Target, a 4Fe-4S ferredoxin-type domain-containing protein from Chloroflexota: MSPLSARTDVPRIDDDRCRCCRRCLAAQTCRYHAFIRFDREEPPVIDAARCGGCRICIPACPFDAVLPPNGRDLPPW

Starting binder, a 122-residue nanobody (VHH): QVQLVESGGGLVQAGGSLRLSCAASGRDFIPITMGWFRQAPGKERDIVAAINLIIGLTYYADSVKGRFTISRDNAKNTVYLQMNSLKPEDTAVYYCNAHGYDYPNYNYRKSWGQGTQVTVSS

Co-folded model of the target and the binder:
Amino acid sequence: MSPLSARTDVPRIDDDRCRCCRRCLAAQTCRYHAFIRFDREEPPVIDAARCGGCRICIPACPFDAVLPPNGRDLPPW
Amino acid sequence: QVQLVESGGGLVQAGGSLRLSCAASGRDFIPITMGWFRQAPGKERDIVAAINLIIGLTYYADSVKGRFTISRDNAKNTVYLQMNSLKPEDTAVYYCNAHGYDYPNYNYRKSWGQGTQVTVSS
């Protein structure tokens, strides 16, 4: 298991909902550049070391592919 | 709660244009993304266009690129869909959608309008 991360509660990407858009609106909204994309045909991942915890990316995906950290709830901030 | 009001639908000849409007209203709502989806008979509802209201970036389905333009009114929570060069296959019910947060608790909210019919005849 990985080393210590300051923000293990970052939003998650739902692979089933993600359409692997050429211009990911959620990623482009992220001021911390925390969305990492290894392959154009795969969903991005969110780098916990970069993420600032603002969660603005959750409503930024029109396909609902960016989930709250626990994968269920609409968290209060 | 959030109310989304669509307008601008109707019947138009192929090659024509329509402009749809969607106003998001409701106490204590902060929209982050607004967009348009459409549902043709016998098909699933699918995206047409979306705009991020923070940074102004847009998304378009491949089938509408170059013909449709989504835009926003900076003074209001209103988005527009300018539909040019309409084709019969654009015939559908068009739904406005908003993703955002309510205030003051910042709970995530997703809301849909009631839909507006667009019919493109040959």
């Amino acid at each position: 298991m990985s080393p210590l991360s300051a923000r293990t509660d970052v939003p998650r990407i739902d692979d089933d909902r993600c359409r692997c858009c050429r211009r990911c609106l959620a990623a482009q909204t992220c001021r911390y550049h925390a969305f990492i994309r290894f392959d154009r045909e795969e969903p991005p991942v969110i780098d916990a070391a970069r993420c600032g915890g603002c969660r603005i990316c959750i409503p930024a995906c029109p396909f609902d592919a960016v989930l709250p950290p626990n994968g269920r709830d609409l968290p209060p901030w | 709660q959030v109310q989304l009001v669509e307008s601008g639908g109707g019947l138009v000849q192929a090659g024509g244009s329509l402009r749809l409007s969607c106003a998001a209203s409701g106490r204590d709502f902060i929209p982050i993304t607004m967009g348009w989806f459409r549902q043709a008979p016998g098909k699933e509802r699918d995206i047409v266009a979306a705009i991020n209201l923070i940074i102004g970036l847009t998304y378009y389905a491949d089938s509408v690129k170059g013909r449709f333009t989504i835009s926003r009114d900076n003074a209001k929570n209103t988005v527009y869909l300018q539909m040019n060069s309409l084709k019969p296959e654009d015939t559908a019910v068009y739904y406005c959608n908003a993703h955002g947060y309510d205030y003051p608790n910042y709970n995530y909210r997703k809301s849909w309008g009631q839909g507006t019919q667009v019919t493109v005849s040959s």

The site on the target comprised helical residues L25, Q28, T29, I56 and I58–A60, together with loop residues including R19, C21, C54, R55, C61–D64 and L74. Each chain is numbered sequentially, without an antibody numbering scheme. All structures were computed, so every effect on binding is a prediction and not a measurement.

In the starting model, the binder's CDR1 and CDR3 converged around target P59, while CDR2 covered L25, Q28 and T29. From the framework, I47 lay against target P62 and F63, and D46 formed a salt bridge with target R19. Each variant was compared with the best design so far, called the parent sequence. All mutations were in the binder.

The first variant, N52R/Y59I, altered CDR2, where N52 had hydrogen-bonded to target T29 and Y59 had rested on target C21, L25 and F63. Predicted affinity was essentially unchanged, and the parent sequence was kept. R52 preserved the hydrogen bond, and I59 touched target R23 and L25. Small gains and losses elsewhere may have cancelled out.

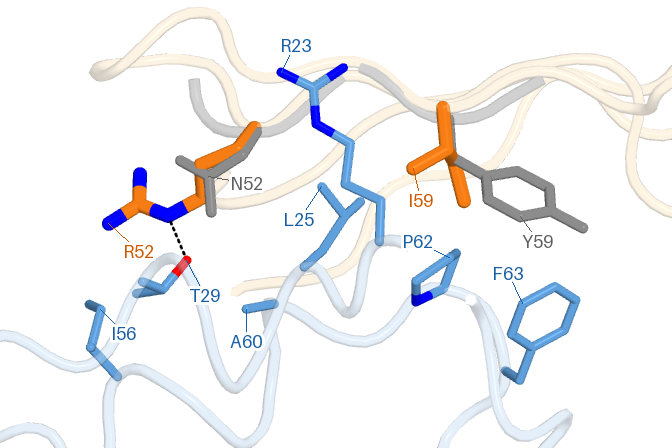
N52R/Y59I near target R23, L25, T29 and F63, with old side chains in gray, new ones in orange and target residues in blue. In every panel, a dashed line is a polar contact in that particular model; only those that persist from model to model count as bonds in the text.

Y108N replaced a CDR3 tyrosine that had lain against target I58, P59 and L74. It ranked about level with the parent sequence and was not retained. N108 only grazed I58 and P59, and binder H99 lost its contacts with target C61 and P62. The contacts did not explain why these losses cost so little.

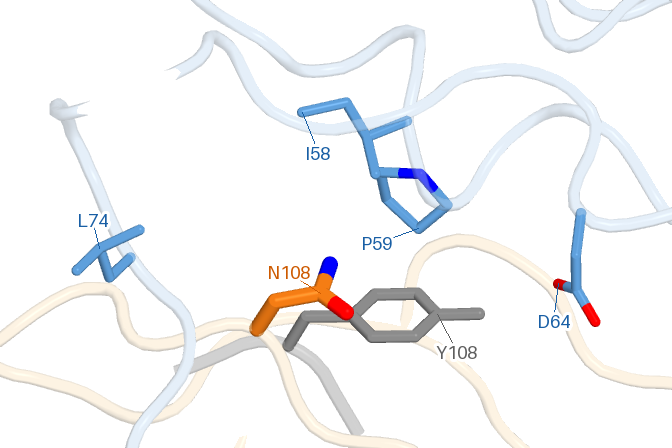
Y108N with target I58, P59, D64 and L74.

In CDR2, L57I changed a leucine that touched target Q28. The prediction hardly moved, and leucine stayed. I57 kept that contact and added target L25, suggesting that extra hydrophobic contact from this position was worth little.

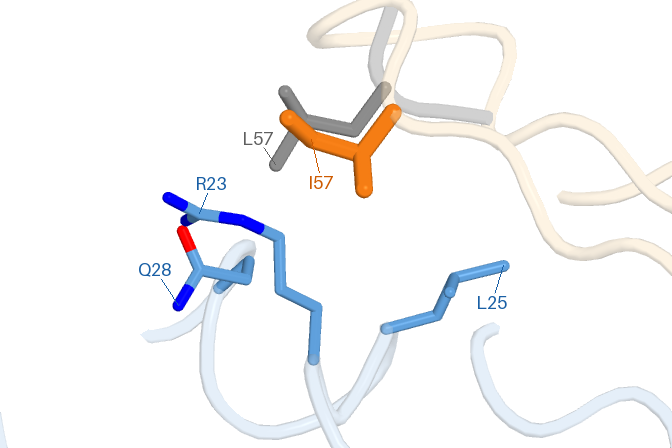
L57I with target R23, L25 and Q28.

T33G/A50L/Y106F spanned all three CDRs. T33 had hydrogen-bonded to the backbone of target P59 and A60, A50 had sat against target P62, and Y106 had no consistent contact. The variant ranked far worse and was discarded. No reliable binding pose emerged. Removing the threonine hydroxyl or crowding P62 with leucine could each have been responsible.

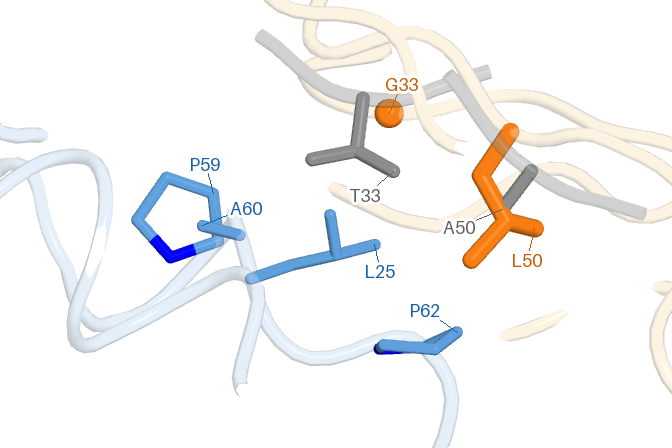
A50L and T33G with target L25, P59, A60 and P62.

N52L exchanged the asparagine that hydrogen-bonded to target T29 for a nonpolar residue of similar size. This was predicted to strengthen binding, and the variant became the parent sequence. L52 nestled against target L25 and T29, although binder T33 lost its bond to the P59 backbone. Covering this partly hydrophobic helical surface was probably worth more than the asparagine's hydrogen bond.

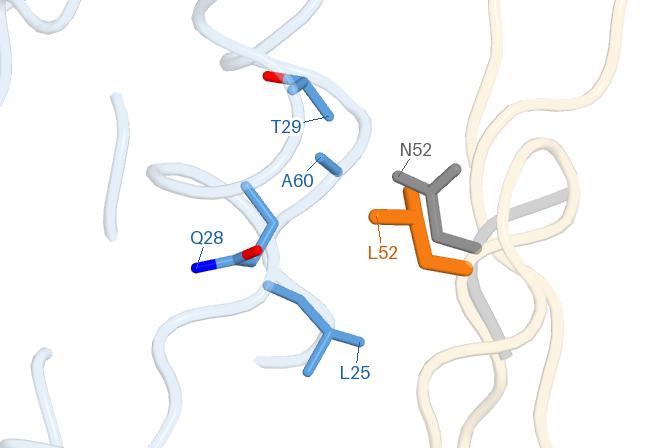
N52L with target L25, Q28, T29 and A60.

I51V shortened a CDR2 residue that had only brushed target L25. Predicted affinity stayed about the same, and the mutation was dropped. V51 was just as peripheral, consistent with a position that contributed little directly.

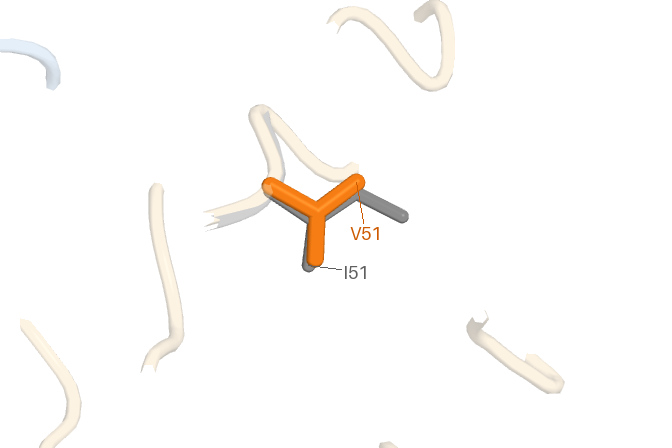
I51V, with no target residue near enough to be drawn.

L52E/L57I/Y59K placed two charges in CDR2. In the parent sequence, L52 touched target L25 and T29, L57 touched R23, L25 and Q28, and Y59 touched C21 and F63. The combination came out behind in the prediction and was set aside. E52 hydrogen-bonded to T29 but left L25, I57 lost R23, and K59 lay along C21, L25 and F63. Since L57I alone had been neutral earlier, the likelier cost was bringing charged groups onto a largely nonpolar patch.

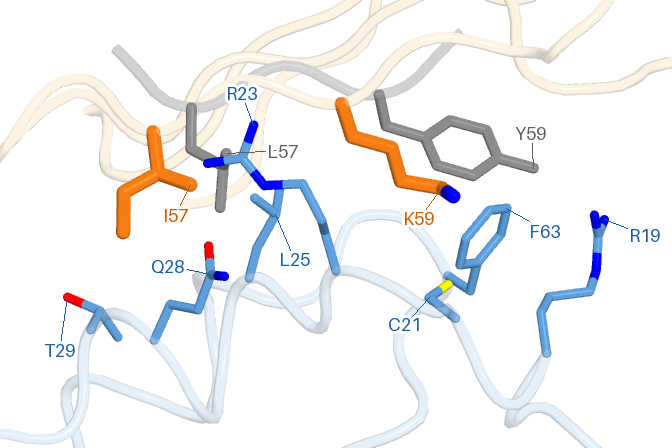
L57I and Y59K with target C21, R23, L25, Q28 and F63.

H99R/N107D modified CDR3. H99 had contacted target P59 and P62 and hydrogen-bonded to the backbone of P59 and C61, whereas N107 had no stable contact. Predicted affinity was higher, and both mutations were carried forward. R99 still lay against both prolines, bonded to the P62 backbone and formed a salt bridge with target D64. Binder W112 also reached target W77, while D107 made no steady contact. The new charge pair was a plausible source of the gain, though the two mutations were not separated.

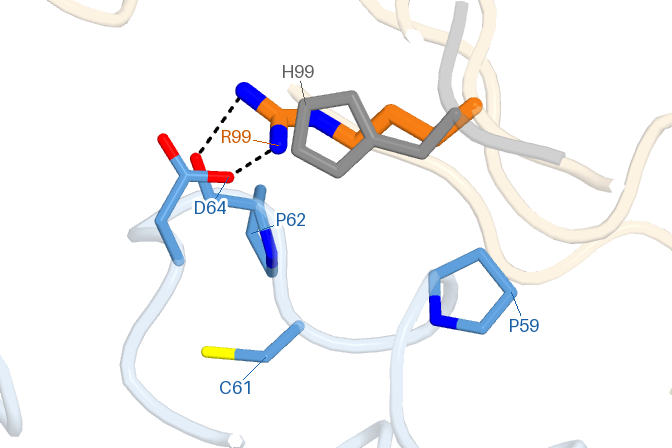
H99R with target P59, C61, P62 and D64.

Y59E/R99K replaced the tyrosine on target C21 and F63 and the arginine spanning target P59, P62 and D64. It was predicted to weaken binding and was not kept. E59 touched only C21. K99 preserved the salt bridge and backbone bond but no longer packed against P62. Reduced nonpolar contact at either position could have accounted for the decline.

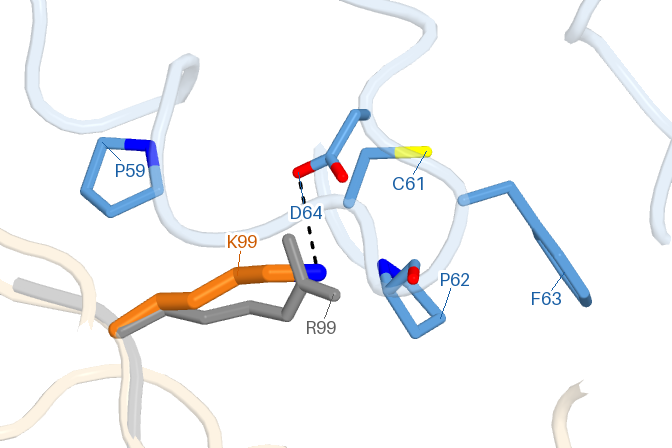
R99K with target P59, C61, P62, F63 and D64.

In T33S/Y101W, the original T33 had touched target A60 and bonded to its backbone. Y101, in CDR3, had bonded to the backbone of target R55 and rested on I56 and P59. The variant ranked worse, leaving the parent sequence in place. S33 bonded to the P59 backbone instead and lost the A60 packing, while W101 touched R55 and P59 without a hydrogen bond. Contacts with target Q28, L74 and W77 were also lost elsewhere, so the cost may have been spread across the interface.

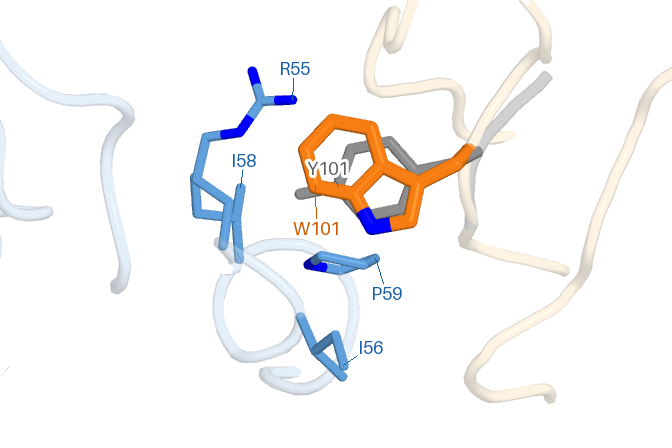
Y101W with target R55, I56, I58 and P59.

Y101H changed only that tyrosine, with its contacts to target R55, I56 and P59. The prediction showed no clear difference, and tyrosine was retained. H101 gave up I56 but kept the R55 backbone bond and the P59 contact, so a smaller polar ring appeared sufficient.

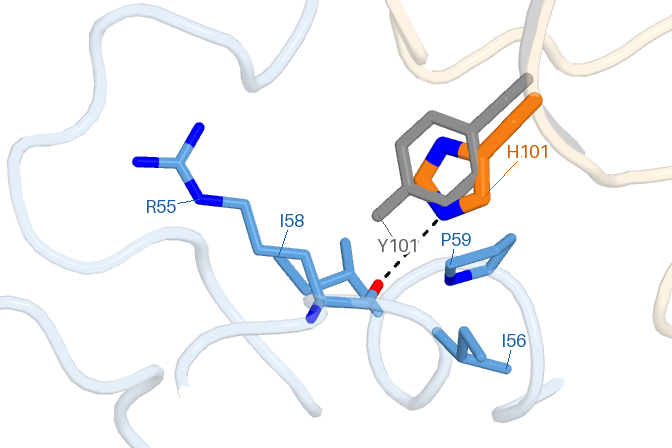
Y101H with target R55, I56, I58 and P59.

L52I/K110F altered the leucine on target L25 and T29 and a CDR3 lysine that touched target W77 and formed a salt bridge with D64. Predicted affinity was lower, and neither mutation was kept. I52 held the leucine's contacts and added A60, while F110 lay against target P75 and W77. Loss of the salt bridge was the most evident explanation, although a cost from isoleucine's different branching could not be excluded.

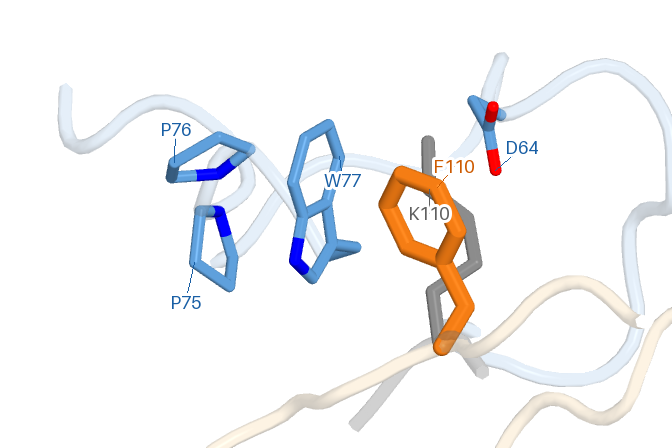
K110F with target D64, P75, P76 and W77.

P31I/L57G/G100S changed one residue in each CDR. P31 had no lasting contact, L57 had covered target R23, L25 and Q28, and G100 had skimmed target P59. This variant came out ahead in the prediction and became the parent sequence. None of the new residues made substantial contact. However, binder L52 now also reached target Q28 and A60, and T33 regained its P59 backbone bond, while Y101 lost its bond to R55. Because proline and glycine strongly affect backbone flexibility, the loops may have settled differently, but no single mutation could be credited.

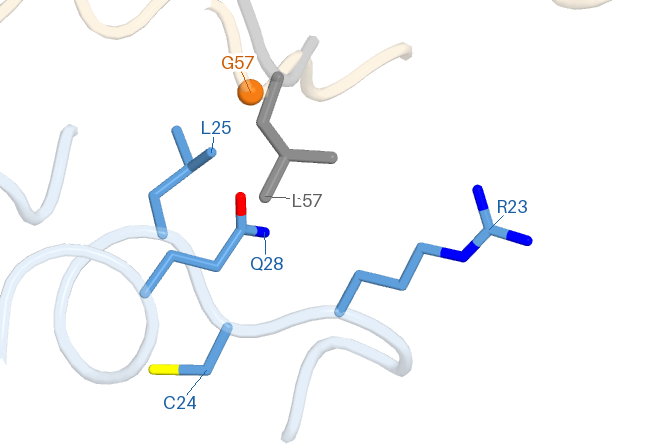
L57G with target R23, C24, L25 and Q28.

L52M/Y59V replaced the CDR2 residues that together covered target C21, L25, Q28, T29, A60 and F63. Predicted affinity was much lower, and the parent sequence stood. M52 kept only L25 and T29, V59 kept only L25, and binder T33 lost its P59 bond. Thinner packing at both positions probably loosened this side of the interface.

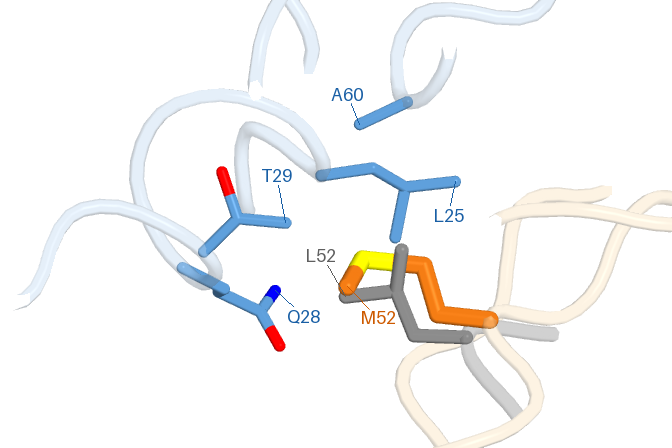
L52M with target L25, Q28, T29 and A60.

R99E reversed the charge of the arginine that lay on target P59 and P62, bonded to the C61 and P62 backbone, and paired with D64. It ranked worse and was rejected. E99 retained only the P59 contact and placed a negative charge near D64. As a single mutation, it supported the importance of R99, probably through both charge pairing and hydrogen-bond donation.

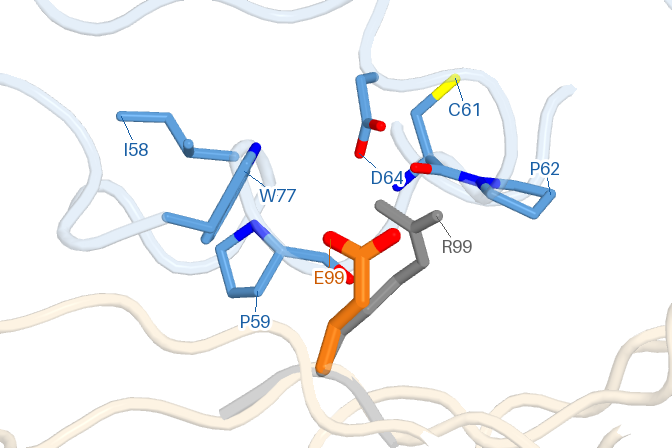
R99E with target P59, C61, P62 and D64.

T33V/Y59L/Y108L substituted aliphatic side chains for three hydroxyl-bearing ones. T33 had bonded to the backbone of target P59 and A60, Y59 had touched target C21, L25 and F63, and Y108 had touched I58, P59, P68 and L74. The set was predicted to weaken binding and was not adopted. V33 touched A60 without hydrogen bonding, L59 kept the tyrosine's partners, and L108 kept only I58 and P59. Given the earlier tolerance of Y108N, the missing threonine hydroxyl was a reasonable suspect.

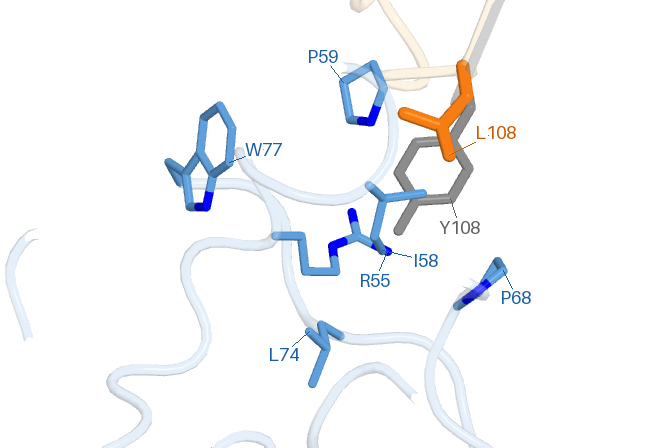
Y108L with target I58, P59, P68 and L74.

Y59F/R99I/Y101N involved the tyrosine on target C21, L25 and F63, the arginine paired with target D64, and Y101, by then bonded to the backbone of target C54. It fell far behind in the prediction and was discarded. The model gave no dependable pose, so new contacts could not be assigned. Isoleucine cannot make the polar contacts of arginine, which may have contributed.

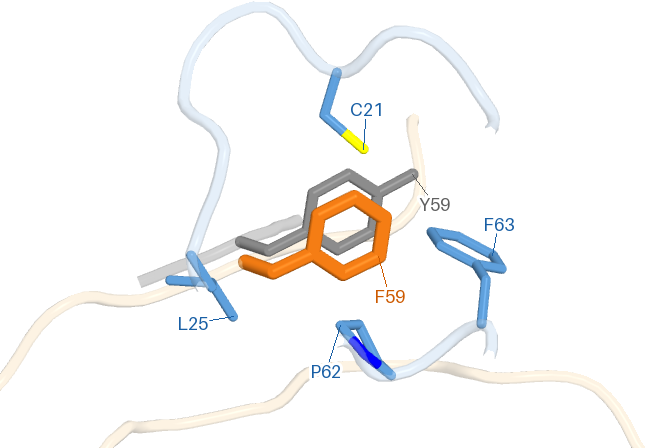
Y59F with target C21, L25, P62 and F63.

I55Q/S100Q/Y108H introduced polar side chains in CDR2 and CDR3. I55 had touched target T29, S100 had grazed target P59, and Y108 had extended over I58, P59, P68 and L74. The variant ranked better and became the parent sequence. Q55 and Q100 made much the same contacts as their predecessors, and H108 kept only I58 and P59. Binder K110 lost some packing but retained its salt bridge. These contacts offered no explanation for the gain.

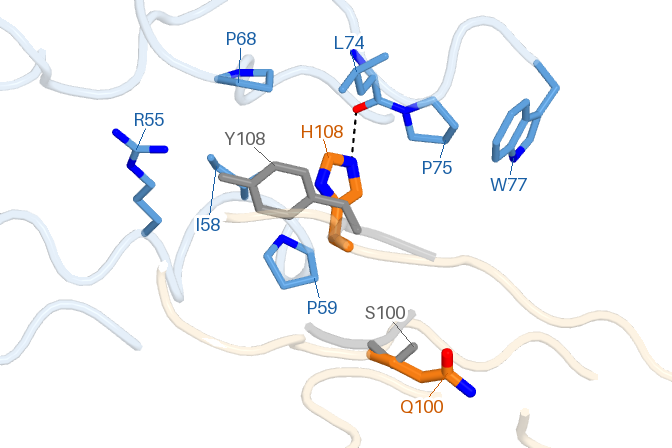
Y108H and S100Q with target R55, I58, P59, P68 and L74.

R99E/H108A removed the arginine that engaged target P59, C61, P62 and D64 and the histidine lying on I58 and P59. Predicted affinity dropped sharply, and the variant was not kept. No credible pose was obtained. The charge reversal had already been unfavorable alone, and stripping further contact from P59 may have compounded it.

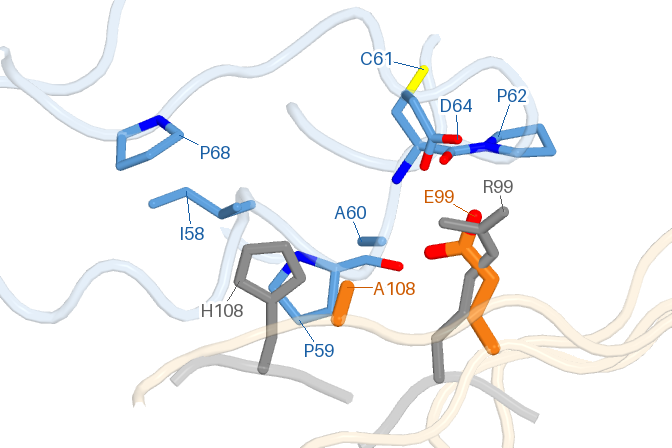
R99E/H108A with target I58, P59, C61, P62 and D64.

The best design overall was the one produced by I55Q/S100Q/Y108H. It carried P31I/N52L/I55Q/L57G/H99R/G100Q/N107D/Y108H relative to the start, ranked far better than the starting nanobody, and had a confidently predicted interface.

Final binder: QVQLVESGGGLVQAGGSLRLSCAASGRDFIIITMGWFRQAPGKERDIVAAILLIQGGTYYADSVKGRFTISRDNAKNTVYLQMNSLKPEDTAVYYCNARQYDYPNYDHRKSWGQGTQVTVSS

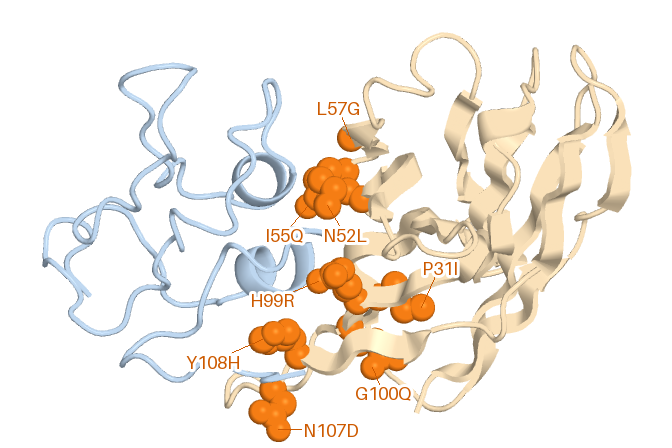
The final complex, with the target in pale blue, the binder in pale orange and side chains that differ from the start as orange spheres.

Overall, the predictions favored a binder that covered the target's nonpolar surface around P59 and P62 while satisfying the nearby backbone and D64. The best-supported choices, each tested by a single mutation, were leucine at binder position 52, against target L25 and T29, and arginine at 99, reaching the C61–P62 backbone and D64. Evidence from combined mutations also favored threonine at 33 for backbone hydrogen bonding, a small residue at 50, a large side chain such as tyrosine at 59, and lysine at 110. Position 101 accepted tyrosine or histidine, and positions 51, 57 and 108 tolerated smaller residues. Binder I32, D46 and I47 contacted the target in both the starting and final models but were never varied. The predictions argued against a negative charge near target D64 and, less directly, against charged residues together at 52 and 59, thinner packing from that pair, or loss of the hydroxyl at 33.